A nanobody against an Avd-like protein

Our target is an Avd-like protein, or possibly one domain of it. The site is largely helical, offering aromatic and aliphatic side chains alongside acidic and polar ones.

The target sequence: MALAKDLQIYKDTFELVDKLTAMKVGFPRMYRYDLGEKMTSVALELFEYIQLANMYADNRHQYMMGFRVKFELLKTILRLCFKRKLFSEKQAADICRLTTIIGRQATAWGNSKKG

The starting nanobody: QVQLVESGGGLVQPGGSLRLSCAASGSLFRYSLMGWYRQAPGKQRELVAHITYGGITYYADSVKGRFTISRDNAKNTVYLQMNSLKPEDTAVYYCNEKLLLFARLLGLSDDDENSWGQGTQVTVSS

Backbone model:
Amino acid sequence: MALAKDLQIYKDTFELVDKLTAMKVGFPRMYRYDLGEKMTSVALELFEYIQLANMYADNRHQYMMGFRVKFELLKTILRLCFKRKLFSEKQAADICRLTTIIGRQATAWGNSKKG
Amino acid sequence: QVQLVESGGGLVQPGGSLRLSCAASGSLFRYSLMGWYRQAPGKQRELVAHITYGGITYYADSVKGRFTISRDNAKNTVYLQMNSLKPEDTAVYYCNEKLLLFARLLGLSDDDENSWGQGTQVTVSS
Repeated sequence: MALAKDLQIYKDTFELVDKLTAMKVGFPRMYRYDLGEKMTSVALELFEYIQLANMYADNRHQYMMGFRVKFELLKTILRLCFKRKLFSEKQAADICRLTTIIGRQATAWGNSKKG
Repeated sequence: QVQLVESGGGLVQPGGSLRLSCAASGSLFRYSLMGWYRQAPGKQRELVAHITYGGITYYADSVKGRFTISRDNAKNTVYLQMNSLKPEDTAVYYCNEKLLLFARLLGLSDDDENSWGQGTQVTVSS
């Protein structure tokens, strides 16, 4: 399927950030200020890369490389959260579904104007 | 109501340096792309640099390697360090705030909104 031109990566990243922000509220207090705050801070930075990649098409590849670096950091943080049992099984499944979709979108979008 | 106050402009010899400051108030600074534009007499306003809250930058080709944009989020202030100045850098420099797309997704704005400072003159005279 061709990558949608309507900023689908924006919409899916927004859904992920919205869910993570809500789920962080349920974290035990001792995890909110370190792991929880880092999780949401890194997730919000993803929007900054998407915005610049959309604004500066000639630099899209570079900004989407930056996106992927931050996205890998976010996934590492999420794995730590999974190991600490900070997500339910249903929450973890939702997170994994979204991160899989976003990862594919980021790769496709980063390469889309090389022709 | 957003207010942007620039300072640091002036007269400098070619090869010299200046540092511009822009203090922002009343803004959604967390959700904004801050930037510097410049306008020389008889020319259109052009982008110089942008910086996000997280520190991600963009530079116009004409200033790459000479100018550095930075921000101090605790002070809601954005800086432009201008080195190796050339006569063609002579212009009025404007601070700009643009809300990021996710501010629109959060319902904080319906449109692309830009706020501008009053400008500060930079003159590089030979």

Residues are numbered sequentially along each chain, without an antibody numbering scheme. Every structure and binding effect here is computed rather than measured, and may be mistaken. Each variant is built on and compared with the best design so far, the template. Substitutions are always in the nanobody.

1. We begin in CDR3 with L100S, at a leucine resting against the target's Gln51. The variant is predicted to bind far more weakly, and the model cannot place it reliably. With these neighbours, a small polar serine probably fails to replace the leucine's packing.

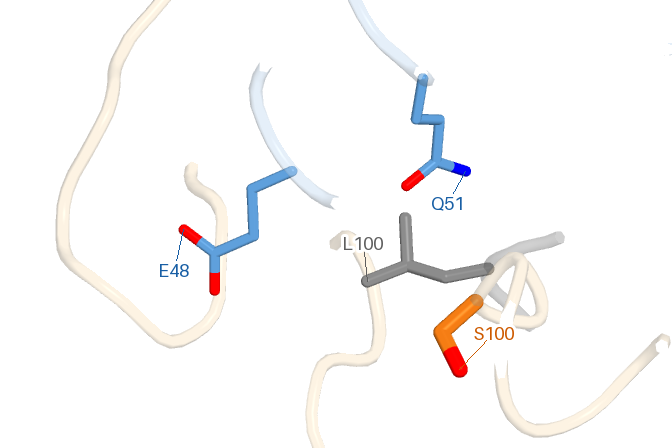
L100S beside target Glu48 and Gln51, with the old side chain gray, the new one orange and target residues blue. The close-ups each come from a single predicted structure, whose polar contacts are dashed; the discussion ignores those that don't recur across predictions.

2. K98L/L101W/L106M also alters CDR3. Lys98 grazes the target's Met55, Leu101 meets its Tyr10 and makes a backbone hydrogen bond to Gln51, and Leu106 lies on its Phe14. Together they are predicted to be very damaging. No dependable complex emerges; tryptophan may be too bulky, but we cannot assign blame among the three.

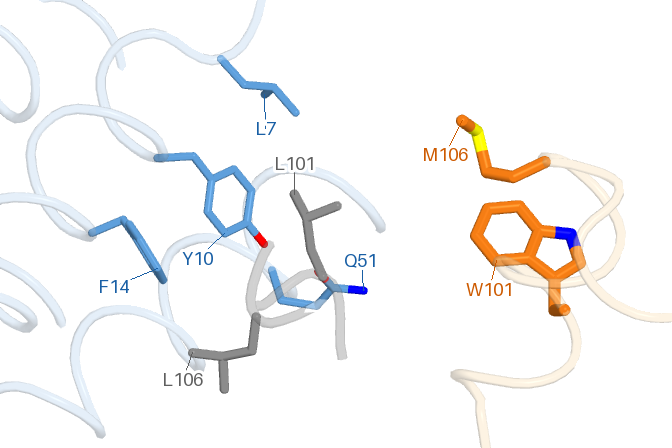
L101W/L106M overlaid on the template's pose, near target Tyr10, Phe14 and Gln51.

3. Y53K replaces a CDR2 tyrosine that only brushes the target's Glu48. This is predicted to impair binding severely, leaving the docking uncertain. Lysine might seem a natural partner for glutamate, but the ring perhaps supports the loop in ways its sparse contacts do not reveal.

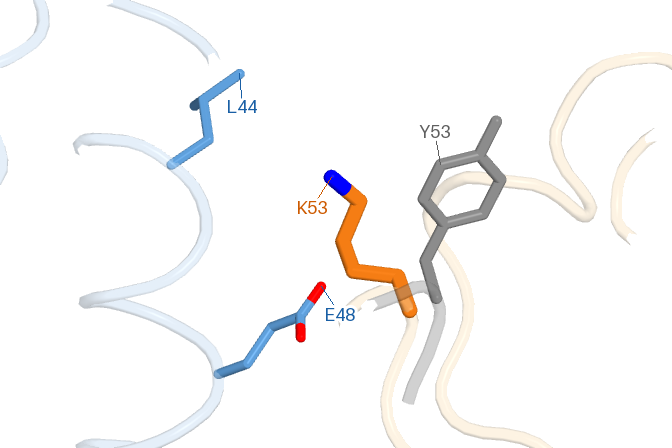
Y53K overlaid on the template's pose, near target Leu44 and Glu48.

4. In I56L/F102M, the CDR2 isoleucine nestles among the target's Glu48, Tyr49, Leu52 and Tyr63, while the CDR3 phenylalanine lies against its Phe47. By the model, the variant is less likely to bind, and it has no settled position. Both replacements are hydrophobic, so shape probably matters at one or both sites.

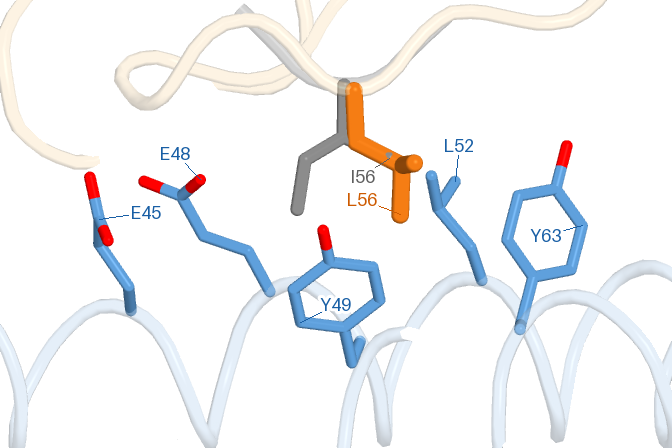
I56L overlaid on the template's pose, among target Glu48, Tyr49, Leu52 and Tyr63.

5. R30N takes us to CDR1, where the arginine lightly touches the target's Leu44. It is predicted to diminish binding, with no trustworthy placement. So faint a contact explains little, though losing a long, positive side chain near the target's Glu48 could matter.

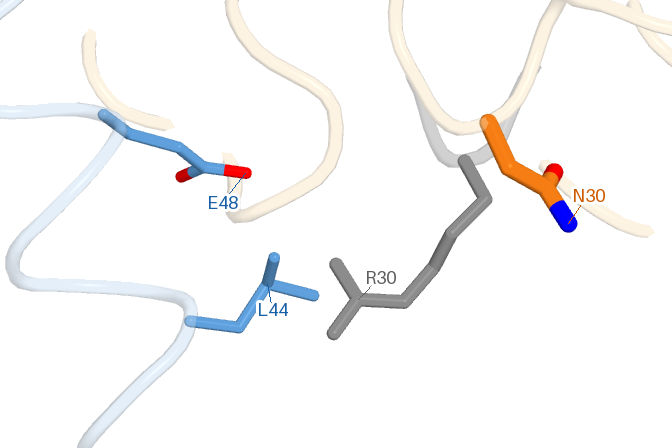
R30N with target Leu44 and Glu48.

6. Next comes T52A/Y53N in CDR2. Thr52 hydrogen-bonds to the target's Glu48 and packs against it and Leu52, while Tyr53 skims Glu48. Much weaker binding is predicted, and the arrangement is unresolved. Alanine cannot make threonine's side-chain hydrogen bond, but losing the neighbouring ring might be enough by itself.

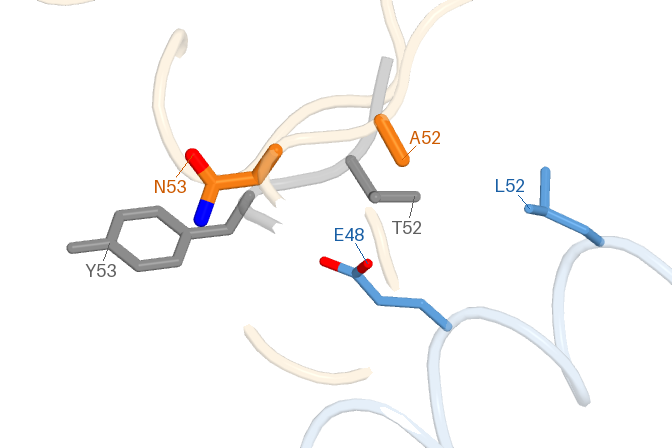
T52A/Y53N with target Glu48 and Leu52.

7. Y58H/L100S/S109V spans CDR2 and CDR3. Tyr58 leans on the target's Tyr56, Leu100 on its Gln51, and Ser109 has no lasting contact. The combination is predicted to be damaging. His58 keeps Tyr56 and adds packing and a hydrogen bond with Tyr63, but Ser100 hardly reaches Gln51, and Val109 makes no steady contact either. The nanobody's Ile56 also loses Glu48, and Leu101 its backbone bond to Gln51. These losses may outweigh the gains.

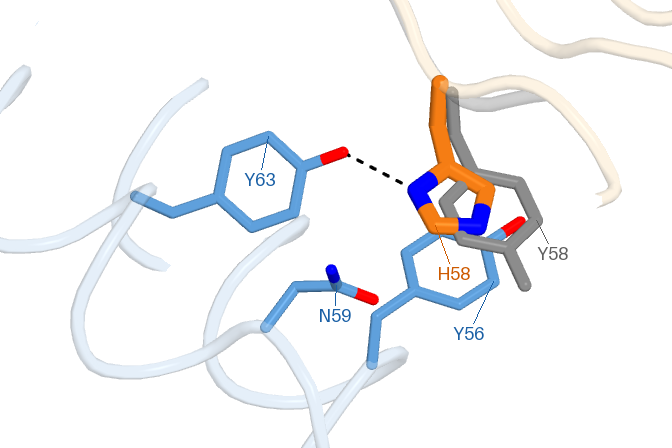
Y58H with target Tyr56, Asn59 and Tyr63.

8. G54S changes a CDR2 glycine whose backbone hydrogen-bonds to the target's Glu48. The variant is predicted to bind more tightly and becomes the template. Serine keeps that bond, adds another to Glu48 and packs against the target's Glu45, while the nanobody's Lys98 settles onto Met55. A small hydroxyl group seems well suited to this acidic patch.

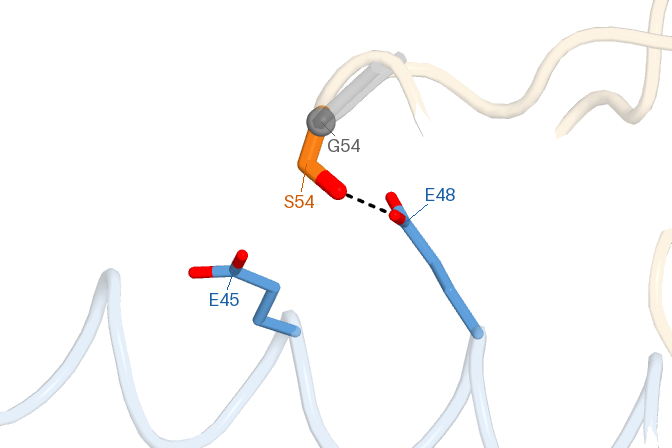
G54S with target Glu45 and Glu48.

9. Now R30K. In the current template, Arg30 packs against the target's Leu44 and forms a salt bridge with Glu48. The substitution is predicted to be tolerated, with essentially no change, so we keep arginine. Lysine only grazes Leu44 and lacks the bridge, which suggests that length or positive charge counts more than that particular pairing.

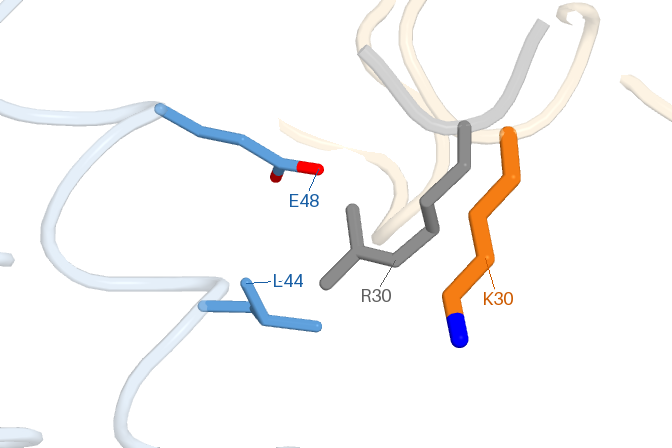
R30K with target Leu44 and Glu48.

10. With Y58N we return to the tyrosine lying on the target's Tyr56. The model predicts impaired binding. Asparagine still touches Tyr56, but the nanobody's Thr57 loses its backbone hydrogen bond to the target's Tyr63. The larger ring may help hold this stretch of CDR2 in place.

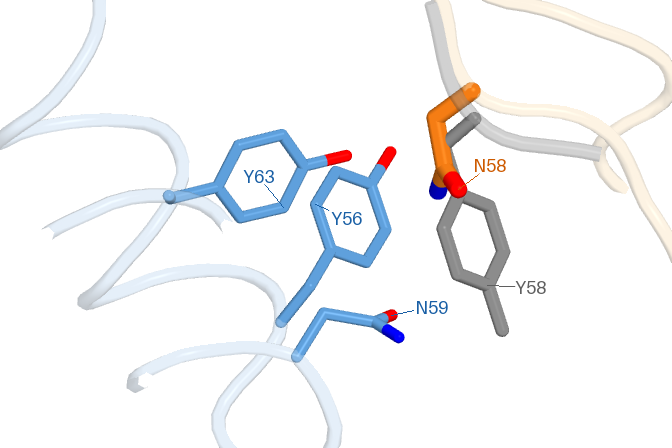
Y58N with target Tyr56, Asn59 and Tyr63.

11. R30V/H50F replaces the arginine engaging the target's Leu44 and Glu48, and a CDR2 histidine that hydrogen-bonds to its Tyr56. This variant is far less likely to bind, by the model, which finds no convincing complex. Neither new side chain can make the original polar interaction, and either loss could be responsible.

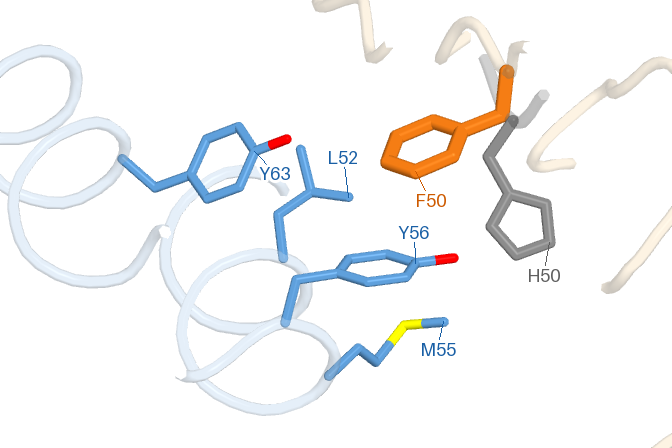
H50F with target Leu52, Met55, Tyr56 and Tyr63.

12. L100S/L101Y/L105I changes three CDR3 leucines. In this template, Leu100 contacts the target's Gln51, and the other two its Tyr10. The set is predicted to boost binding, and we carry all three forward. Ser100 scarcely touches Gln51, but Tyr101 packs against the target's Ala4, Tyr10, Phe47, Ile50 and Gln51, bonding to Gln51 through its backbone and also to Asn54. Ile105 reaches the target's Phe14, Val17 and Phe47. The nanobody's Leu99 gains a backbone bond to Gln51, and Phe102 adds Ala43. This wider network plausibly offsets the serine, though the three contributions are entangled here.

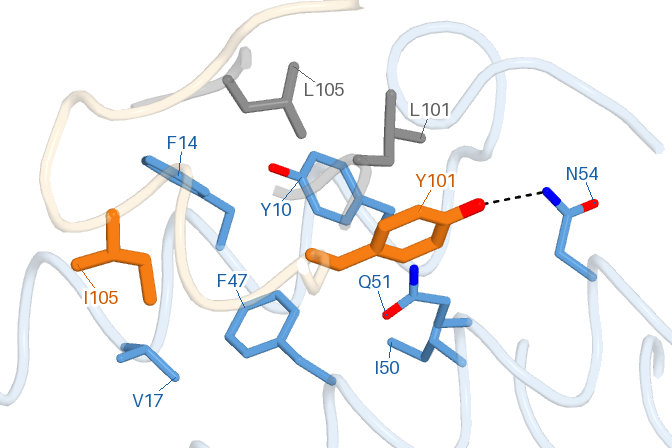
L101Y/L105I with target Tyr10, Phe14, Val17, Phe47, Ile50, Gln51 and Asn54.

13. R104I concerns a CDR3 arginine in glancing contact with the target's Ala4, Tyr10 and Phe14. It is predicted to diminish binding sharply, and no reliable placement remains. The contacts do not explain this; a branched hydrophobic residue might disturb the loop's shape.

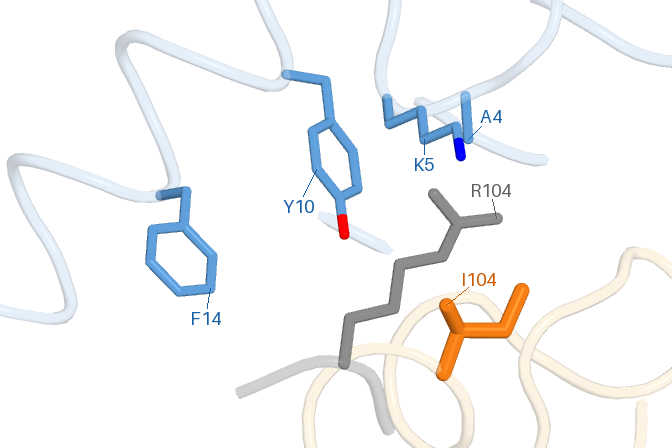
R104I with target Ala4, Lys5, Tyr10 and Phe14.

14. Consider Y53F/F102I/R104K. Tyr53 packs on the target's Leu44 and bonds to Glu48 through its backbone, Phe102 covers Ala43, Leu44 and Phe47, and Arg104 retains its light contacts. The variant is predicted to bind more weakly. Phe53 keeps the bond but packs on Glu48 instead of Leu44, Ile102 meets only Leu44 and Glu48, and Lys104 has no persistent partner. The nanobody's Tyr37 takes over the bond to Tyr56 from His50, which replaces Ile56 against the target's Leu52 and Tyr63. Individually conservative changes apparently add up to a less favorable fit.

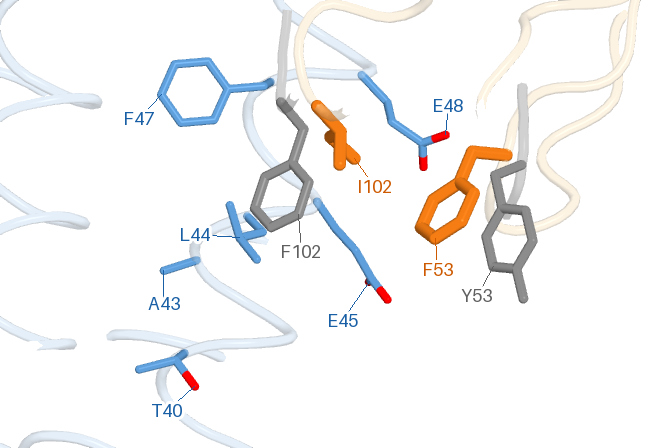
F102I/Y53F with target Ala43, Leu44, Phe47 and Glu48.

15. F102W enlarges the ring lying on the target's Ala43, Leu44 and Phe47. The substitution is predicted to be severely damaging, and the model cannot settle on a complex. This patch probably fits phenylalanine closely, with little room for a second ring.

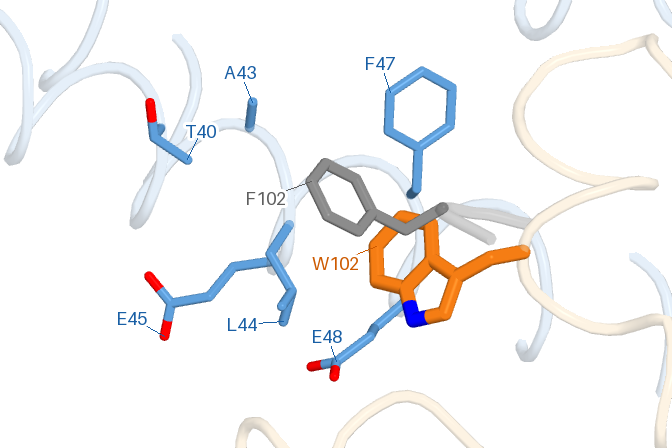
F102W overlaid on the template's pose, near target Ala43, Leu44 and Phe47.

16. K98Q/D111E involves two CDR3 residues: Lys98 now just brushes the target's Gln51 and Met55, and Asp111 has no steady contact. The pair is predicted to be advantageous and joins the template. The contacts are essentially unchanged and offer no explanation; altered charge or loop conformation may contribute.

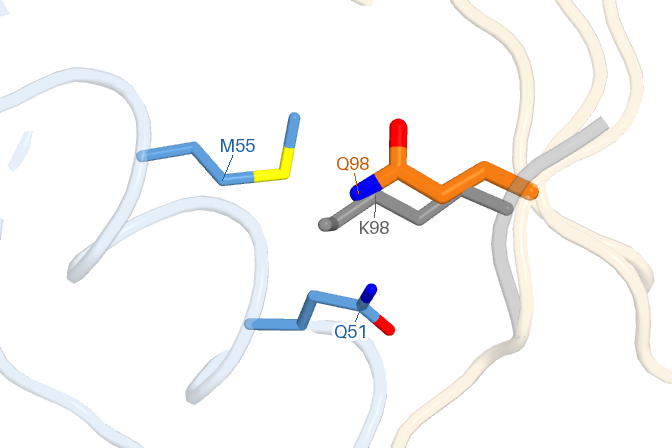
K98Q with target Gln51 and Met55.

17. Y101L restores leucine where tyrosine spans the target's Ala4, Tyr10, Phe47, Ile50, Gln51 and Asn54. The prediction is much weaker binding, so tyrosine stays. Leucine retains only Ala4 and Tyr10 and loses both hydrogen bonds. The nanobody's Phe102 also leaves Ala43, although Ser54 regains Glu45. This single change shows how much the modelled interface depends on Tyr101, probably for both its ring and its hydroxyl.

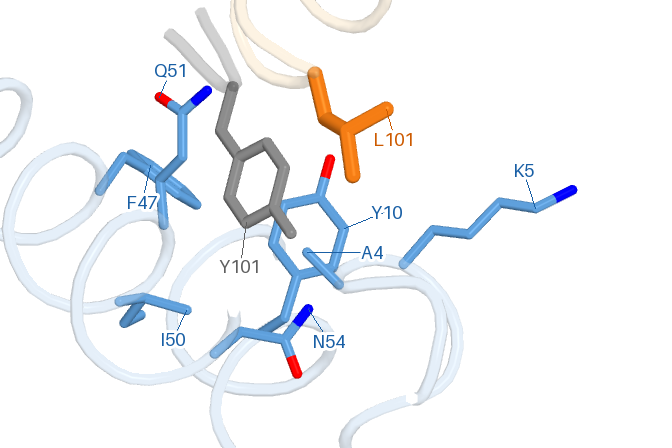
Y101L with target Ala4, Tyr10, Phe47, Ile50, Gln51 and Asn54.

The best design is variant 16, carrying G54S/K98Q/L100S/L101Y/L105I/D111E. It is predicted to bind far more tightly than the start, with a confidently modelled interface.

Its sequence: QVQLVESGGGLVQPGGSLRLSCAASGSLFRYSLMGWYRQAPGKQRELVAHITYSGITYYADSVKGRFTISRDNAKNTVYLQMNSLKPEDTAVYYCNEQLSYFARILGLSDEDENSWGQGTQVTVSS

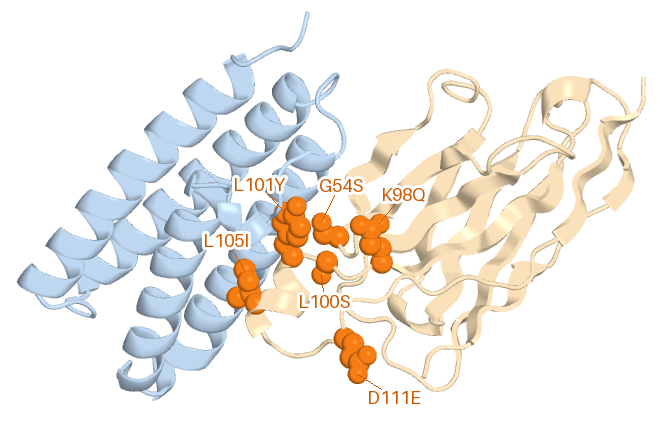
The final complex, with the target pale blue, the nanobody pale orange and side chains that differ from the start as orange spheres.

So what does this target want? The predictions favor a CDR3 that covers its hydrophobic surface around Tyr10, Phe14 and Phe47. That means tyrosine at nanobody position 101, which also bonds to the target's Gln51 and Asn54, and phenylalanine at 102. Isoleucine fits at 105, though it is never tested alone.

Around the target's Glu48, they favor hydrogen bonds from the nanobody's Thr52, Ser54 and the Tyr53 backbone, with arginine or lysine nearby at 30. The nanobody's His50, Ile56 and Tyr58 complete the interface against the target's Leu52, Tyr56 and Tyr63.

The predictions argue against tryptophan at nanobody position 102, lysine at 53, isoleucine at 104, asparagine at 30 or 58, and serine at 100 while 101 remains leucine. Even a residue that seems to touch very little can be costly to replace.